Editing a nanobody against a plasmid stabilization protein

The target is a plasmid stabilization protein from Candidatus Daviesbacteria, or possibly one domain of it: MYQISFSRNALKSLKKFPVADQIRIKKVFQKIKENPFSLDVKKLGSPHKTSHRIRTGSYRIFLDIDATSKVILVADIIRRTTPTYH

The binder starts as this nanobody, with both chains numbered sequentially: QVQLAETGGGLVQPGGARTLSCAASESSSDILFMGWYRQAPGKPRELVAEITFAGATLYGDSLKGRFTISRDNAANTVNLQMNNLAPEDTALYYCNAWFVRDGLLYDYWGQGTQVTVSS

The two are predicted to dock like this:
Amino acid sequence: MYQISFSRNALKSLKKFPVADQIRIKKVFQKIKENPFSLDVKKLGSPHKTSHRIRTGSYRIFLDIDATSKVILVADIIRRTTPTYH
Amino acid sequence: QVQLAETGGGLVQPGGARTLSCAASESSSDILFMGWYRQAPGKPRELVAEITFAGATLYGDSLKGRFTISRDNAANTVNLQMNNLAPEDTALYYCNAWFVRDGLLYDYWGQGTQVTVSS
Repeated sequence: MYQISFSRNALKSLKKFPVADQIRIKKVFQKIKENPFSLDVKKLGSPHKTSHRIRTGSYRIFLDIDATSKVILVADIIRRTTPTYH
Repeated sequence: QVQLAETGGGLVQPGGARTLSCAASESSSDILFMGWYRQAPGKPRELVAEITFAGATLYGDSLKGRFTISRDNAANTVNLQMNNLAPEDTALYYCNAWFVRDGLLYDYWGQGTQVTVSS
């Protein structure tokens, strides 16, 4: 099972999201703790800041995964919002 | 290391009420979530209720407004008030808490407390 760590920015962002989205993201973290590759995890190359990314709804979760130490750093969580117009 | 202590389980008659409590053994750091899950024999564990650090709540779909989660800030405790209990509410009820301390996530589960609604 992996240990999850949050960057300061990721934690601050998570706390500001709507509660239903916070709980959806919690479920993502529960799954990646057990197996980070159980979800559609995309490995990222240069020039990205982190090694991996997960999508969930309108959110992008950027991760550094260390399989040797079994540590996942949640470096950032970004909400991509597109205005919905009629 | 944080431990979660559930209390309030037991045998209850149909239509009855019961309050579950979960107390964390250590306090006050950034609790992101506390809540209740349940698991009946042969069924997957399901969300009952969750409360965020800001006091916002989310309930599982099957509860039909019969359950209320609340938080006691001073005691680092969450309570689950369960009303109009029915045999389908019979399950092992687990407290879950997420803490972040020094950037590290700690995901703690209680041992569970049994609620049995007699038929």

Nothing here was measured in an experiment: all structures and effects on binding are computational predictions.

What's the verdict on A56G? Favourable: predicted binding improves. In the binder's CDR2, Ala56 rests against the target's Val19, whereas glycine hardly reaches it. Less contact does not itself explain a gain, but glycine may relieve crowding or let the loop bend more comfortably. This variant becomes the parent sequence, the best so far, on which the next step builds.

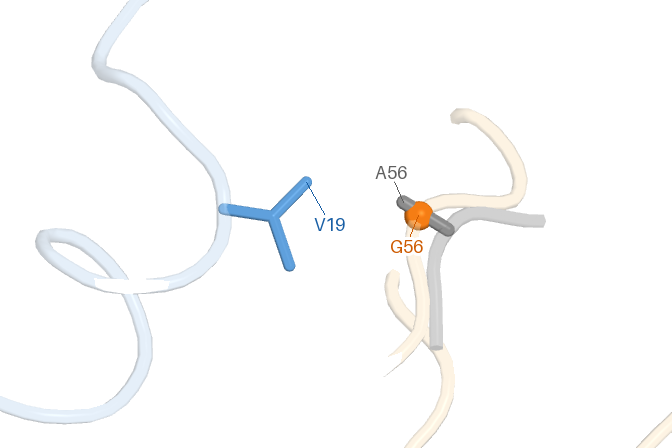
A56G beside the target's Val19, with the old side chain gray, the new one orange and target residues blue. The close-ups each come from a single predicted structure, whose polar contacts are dashed; the description keeps to bonds found in a majority of the models.

Does G103L lose or gain affinity relative to the parent sequence? It is predicted to gain. Gly103 in CDR3 makes a backbone-to-backbone hydrogen bond with Phe6 on a target strand. Leucine keeps that bond and also lies against the target's Arg8, whose side chain has a hydrocarbon stretch that plausibly suits a nonpolar neighbour. The edit is carried forward.

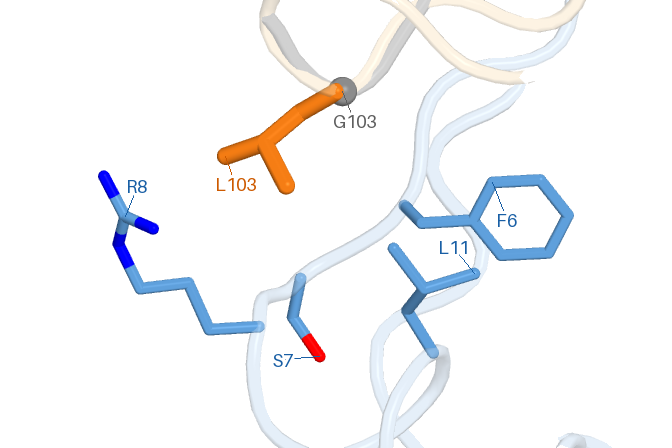
G103L with the target's Phe6, Ser7, Arg8 and Leu11.

In which direction does G56F shift affinity? Downward, and the predicted drop is large. Phenylalanine restores contact with the target's Val19, but the binder's framework residue Tyr37 loses its hydrogen bond to the target's Lys26. With glycine ahead of both alanine and phenylalanine, this spot seems to need room or flexibility more than contact. Gly56 stays.

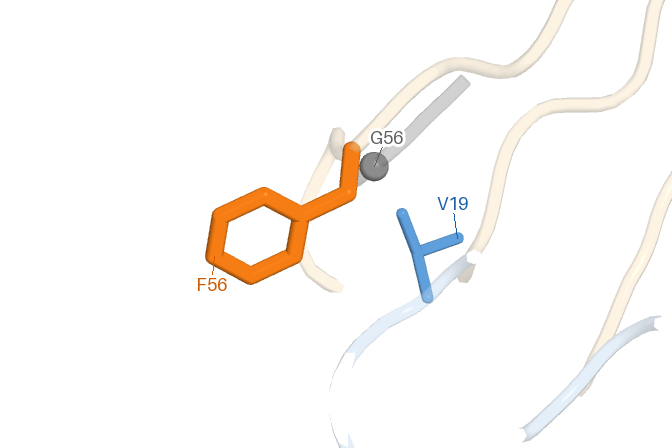
G56F with the target's Val19.

Would the F33L variant bind less well than the parent sequence? No, about as well in the model. Phe33 in CDR1 sits against Gln22, Ile23 and Lys26 of a target helix, and the smaller leucine gives up Ile23. Other contacts go too, including the salt bridge from the binder's Asp107 to the target's Lys33, while the binder's Leu58 picks up the target's Val19. These changes do not clearly explain the tie, and the edit is not adopted.

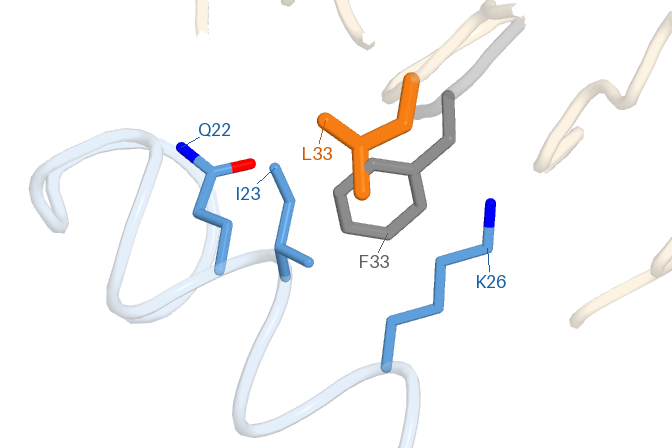
F33L with the target's Gln22, Ile23 and Lys26.

What's the verdict on N96Y? Unfavourable, with weaker predicted binding. Asn96 in CDR3 hydrogen-bonds to the target's Lys26. Tyrosine only leans on that lysine, and the bond from the binder's Tyr37 disappears too. A bulky ring probably disrupts the polar surroundings of the lysine's charged tip, so Asn96 remains.

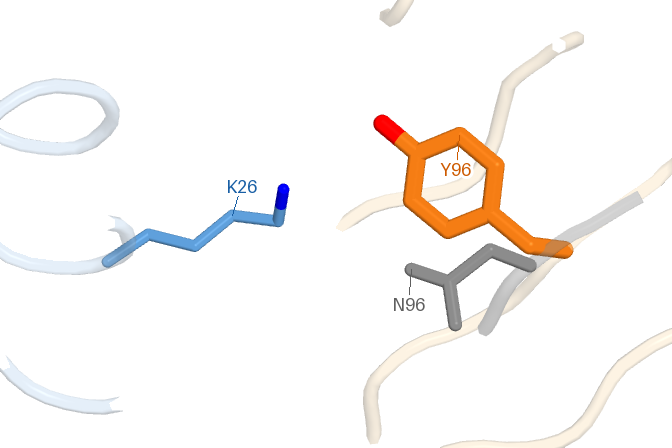
N96Y with the target's Lys26.

Does F33W lose or gain affinity? It gains, by a wide predicted margin. Tryptophan keeps phenylalanine's contacts with the target's Gln22, Ile23 and Lys26, extends to Leu14 and Phe29, and hydrogen-bonds to Gln22. The larger ring system, with its NH donor, appears to fill this partly nonpolar site better. The binder's Leu58, Trp98 and Leu105 also acquire contacts, with the target's Ala20, Lys33 and Phe29 respectively. Trp33 joins the parent sequence.

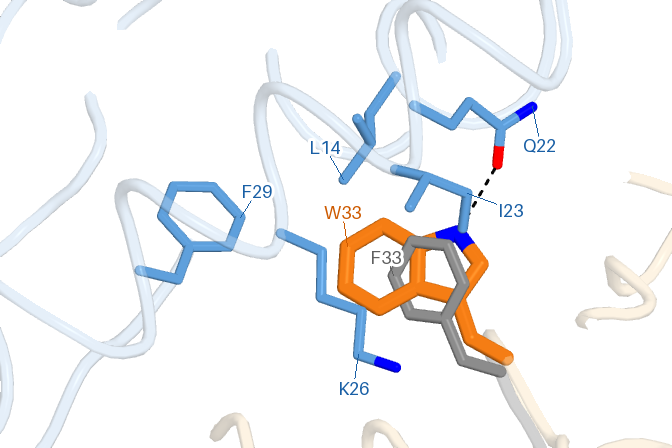
F33W with the target's Leu14, Gln22, Ile23, Lys26 and Phe29.

Which way does L105D move affinity? Sharply downward, by prediction. Leu105 in CDR3 hydrogen-bonds through its backbone to the target's Gln3 and Ile4 and nestles against Ile4, Phe6 and Phe29. Aspartate keeps those bonds, adds another to Ile4's backbone and forms a salt bridge with the target's Lys33, but leaves both phenylalanines. The binder's Trp33 also loses its newly won contacts with the target's Leu14 and Phe29 and its bond to Gln22. The polar gains apparently cannot pay for putting a charge in a hydrophobic patch. Leu105 stays.

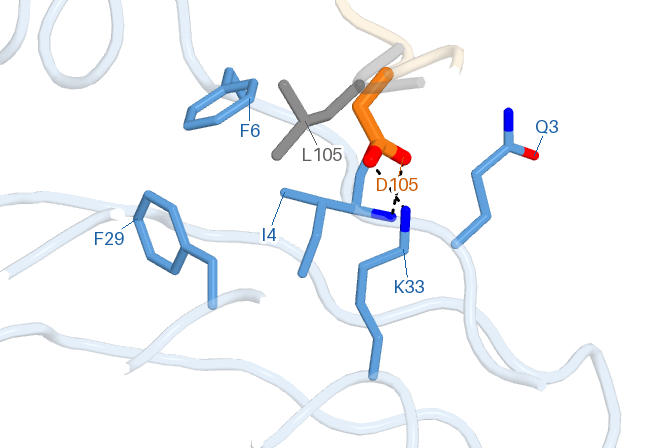
L105D with the target's Gln3, Ile4, Phe6, Phe29 and Lys33.

Would the T52I variant bind less well than the parent sequence? No, predicted binding is about equal. At this CDR2 position, threonine and isoleucine both touch the target's Val19 and Gln22. Both branch close to the backbone and may fit similarly, with the extra hydrophobicity finding no new partner. Thr52 is retained.

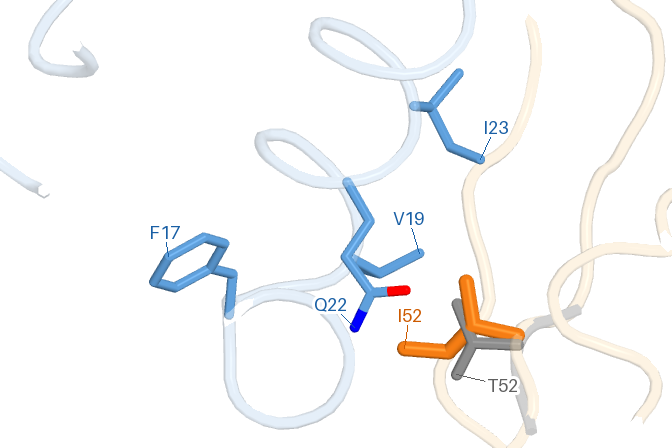
T52I with the target's Phe17, Val19, Gln22 and Ile23.

What's the verdict on S28I? Neutral: predicted binding is essentially unchanged. Neither serine nor isoleucine at this CDR1 position makes lasting contact with the target, so the added nonpolar surface presumably has nothing to cover. Ser28 remains.

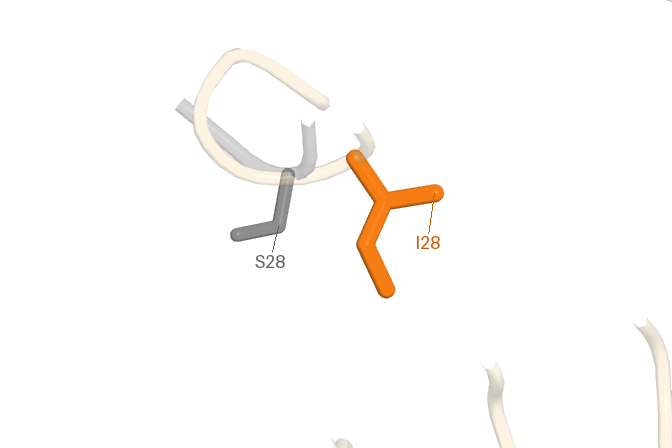
S28I, with no target residue near enough to be drawn.

Does W33T lose or gain affinity? It is predicted to lose heavily. Where tryptophan spans the target site from Leu14 to Phe29, threonine only grazes Gln22 and Lys26. The binder's Tyr37 also loses its bond to the target's Lys26, and its Trp98 slips off the target's Lys33. Threonine seems too small to fill the site or support the surrounding contacts. Trp33 stays.

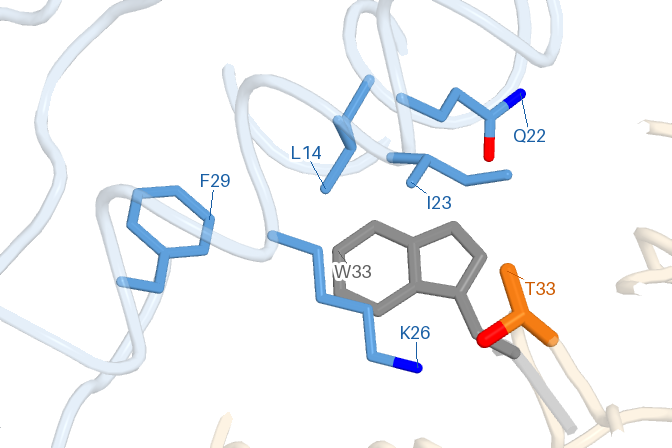
W33T with the target's Leu14, Gln22, Ile23, Lys26 and Phe29.

In which direction does E50F shift affinity? Neither; it is likely unchanged in the model. Glu50 in CDR2 touches the target's Ile23 and forms a salt bridge with Lys26. Phenylalanine touches both and reaches the target's Val19, but the salt bridge goes, as does the hydrogen bond from the binder's Asn96. Contact with Ile23 also passes from the binder's Trp33 to its Leu47. Nonpolar gains may offset polar losses, and the parent sequence keeps Glu50.

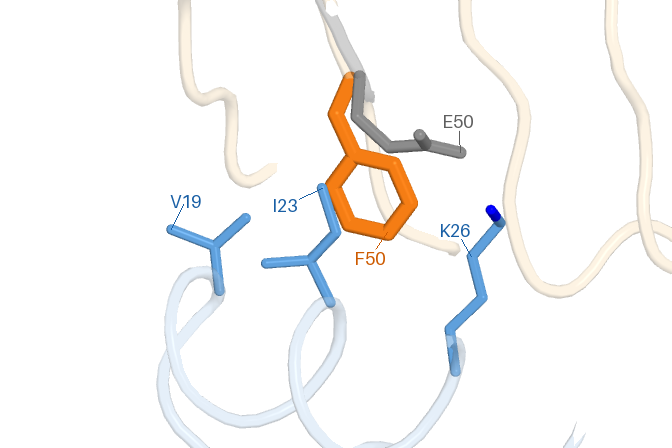
E50F with the target's Val19, Ile23 and Lys26.

Would the D102R variant bind less well? No, it is expected to bind about as well. Although this edit reverses a charge in CDR3, neither side chain engages the target consistently, which probably explains the indifference. Asp102 is retained.

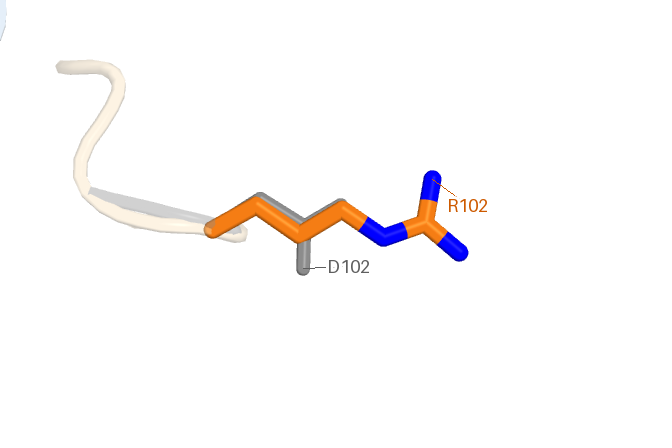
D102R, with no target residue near enough to be drawn.

What's the verdict on E50M? Neutral, with similar predicted binding. Methionine keeps glutamate's contact with the target's Ile23 but leaves Lys26, and no new partner compensates. Together with E50F, this suggests the salt bridge adds little overall, perhaps because pairing charges means stripping water from them. Glu50 remains.

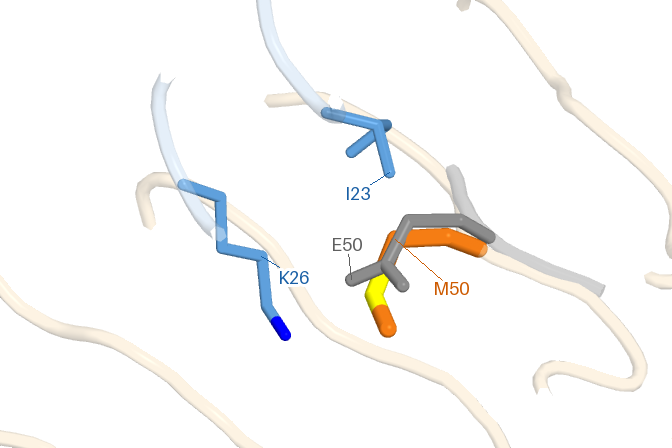
E50M with the target's Ile23 and Lys26.

Does F53S lose or gain affinity? Neither, according to the prediction. Phe53 in CDR2 has no stable contact with the target, nor does serine, so removing the ring seems to cost the interface nothing. The parent sequence is unchanged.

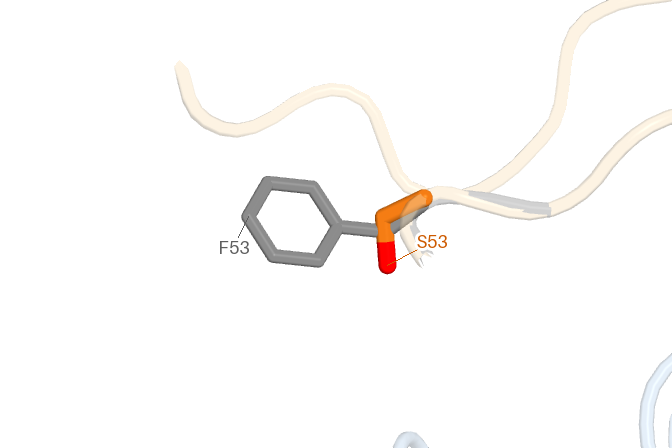
F53S, with no target residue near enough to be drawn.

Which way does L105T move affinity? Downward; predicted affinity drops. Threonine preserves leucine's backbone bonds and its contacts with the target's Ile4 and Phe6, and adds a hydrogen bond to Ile4's backbone. It falls short of the target's Phe29, however, and as with aspartate, the extra bond does not appear to replace lost nonpolar contact. Leu105 stays.

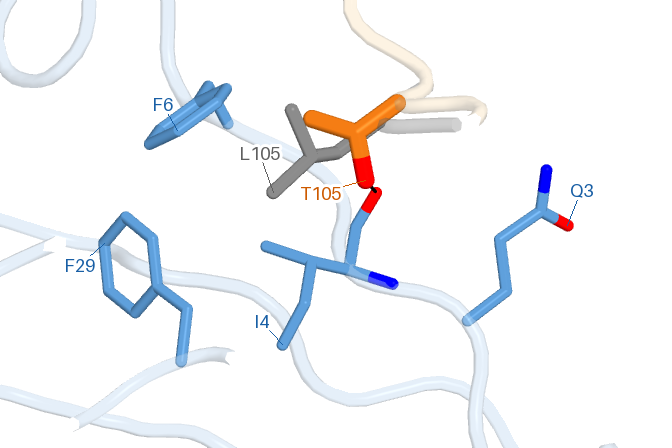
L105T with the target's Gln3, Ile4, Phe6 and Phe29.

Would the N96F variant bind less well than the parent sequence? Yes, far less well in the model. Phenylalanine cannot make asparagine's hydrogen bond to the target's Lys26 and scarcely meets that residue, while the binder's Leu58 loses the target's Ala20. Both aromatic replacements thus point to a position suited to a small polar side chain. Asn96 is kept.

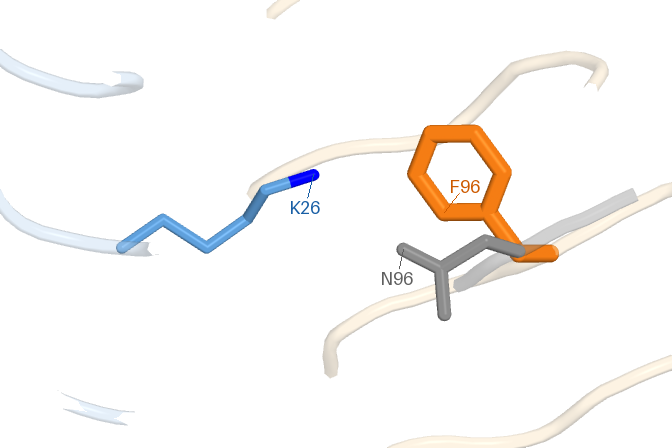
N96F with the target's Lys26.

What's the verdict on L105V? Unfavourable: predicted binding weakens. Valine retains leucine's backbone bonds and contacts with the target's Ile4 and Phe6 but misses Phe29, and the binder's Leu104 comes away from the target's Gln3. Since valine is nonpolar too, reach probably matters as well as hydrophobicity: all three replacements here lose Phe29. Leu105 remains.

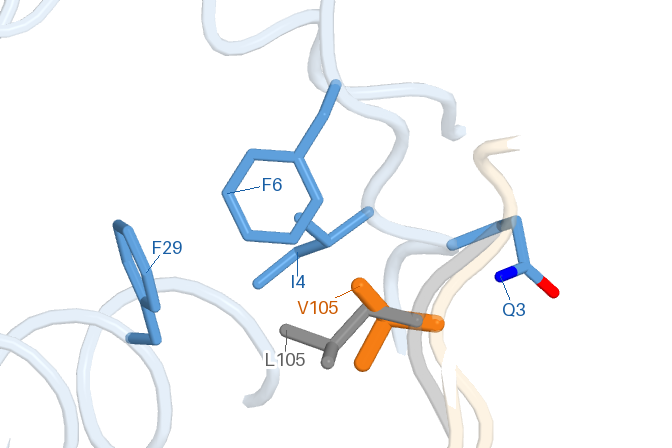
L105V with the target's Gln3, Ile4, Phe6 and Phe29.

The best design overall carries F33W+A56G+G103L and is predicted to bind far better than the start, with a confidently modelled interface: QVQLAETGGGLVQPGGARTLSCAASESSSDILWMGWYRQAPGKPRELVAEITFAGGTLYGDSLKGRFTISRDNAANTVNLQMNNLAPEDTALYYCNAWFVRDLLLYDYWGQGTQVTVSS

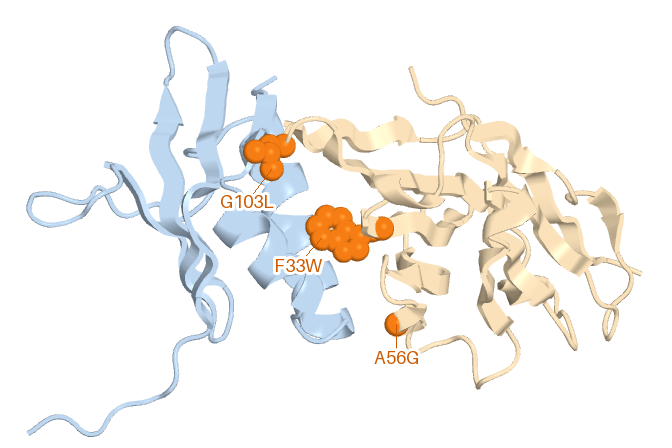
The whole final complex, target pale blue and binder pale orange, with side chains that differ from the start as orange spheres.

The predictions favour a binder that grips both the target's helical face and its neighbouring strand. On the helical face, binder position 33 does best with tryptophan, large enough to reach the target's Leu14 and Phe29 and able to hydrogen-bond to Gln22. Position 96 favours the small, polar asparagine, which joins the binder's Tyr37 in bonding to the target's Lys26, and position 56 favours glycine. Along the strand, binder positions 103 and 105 pair their backbones with the target's Phe6 and Ile4. Leucine suits both, covering the target's Arg8 from 103 and reaching Phe29 from 105. The binder's Trp98 and Val100 add further nonpolar contact, though neither was varied.

The predictions argue against threonine at binder position 33, bulk at 56, aromatic rings at 96, and short or charged side chains at 105. Positions 50 and 52 tolerate the nonpolar replacements tried, and edits at 28, 53 and 102, which make no lasting contact, change little. For this target, filling the nonpolar sites without crowding Lys26 appears to matter more than adding salt bridges.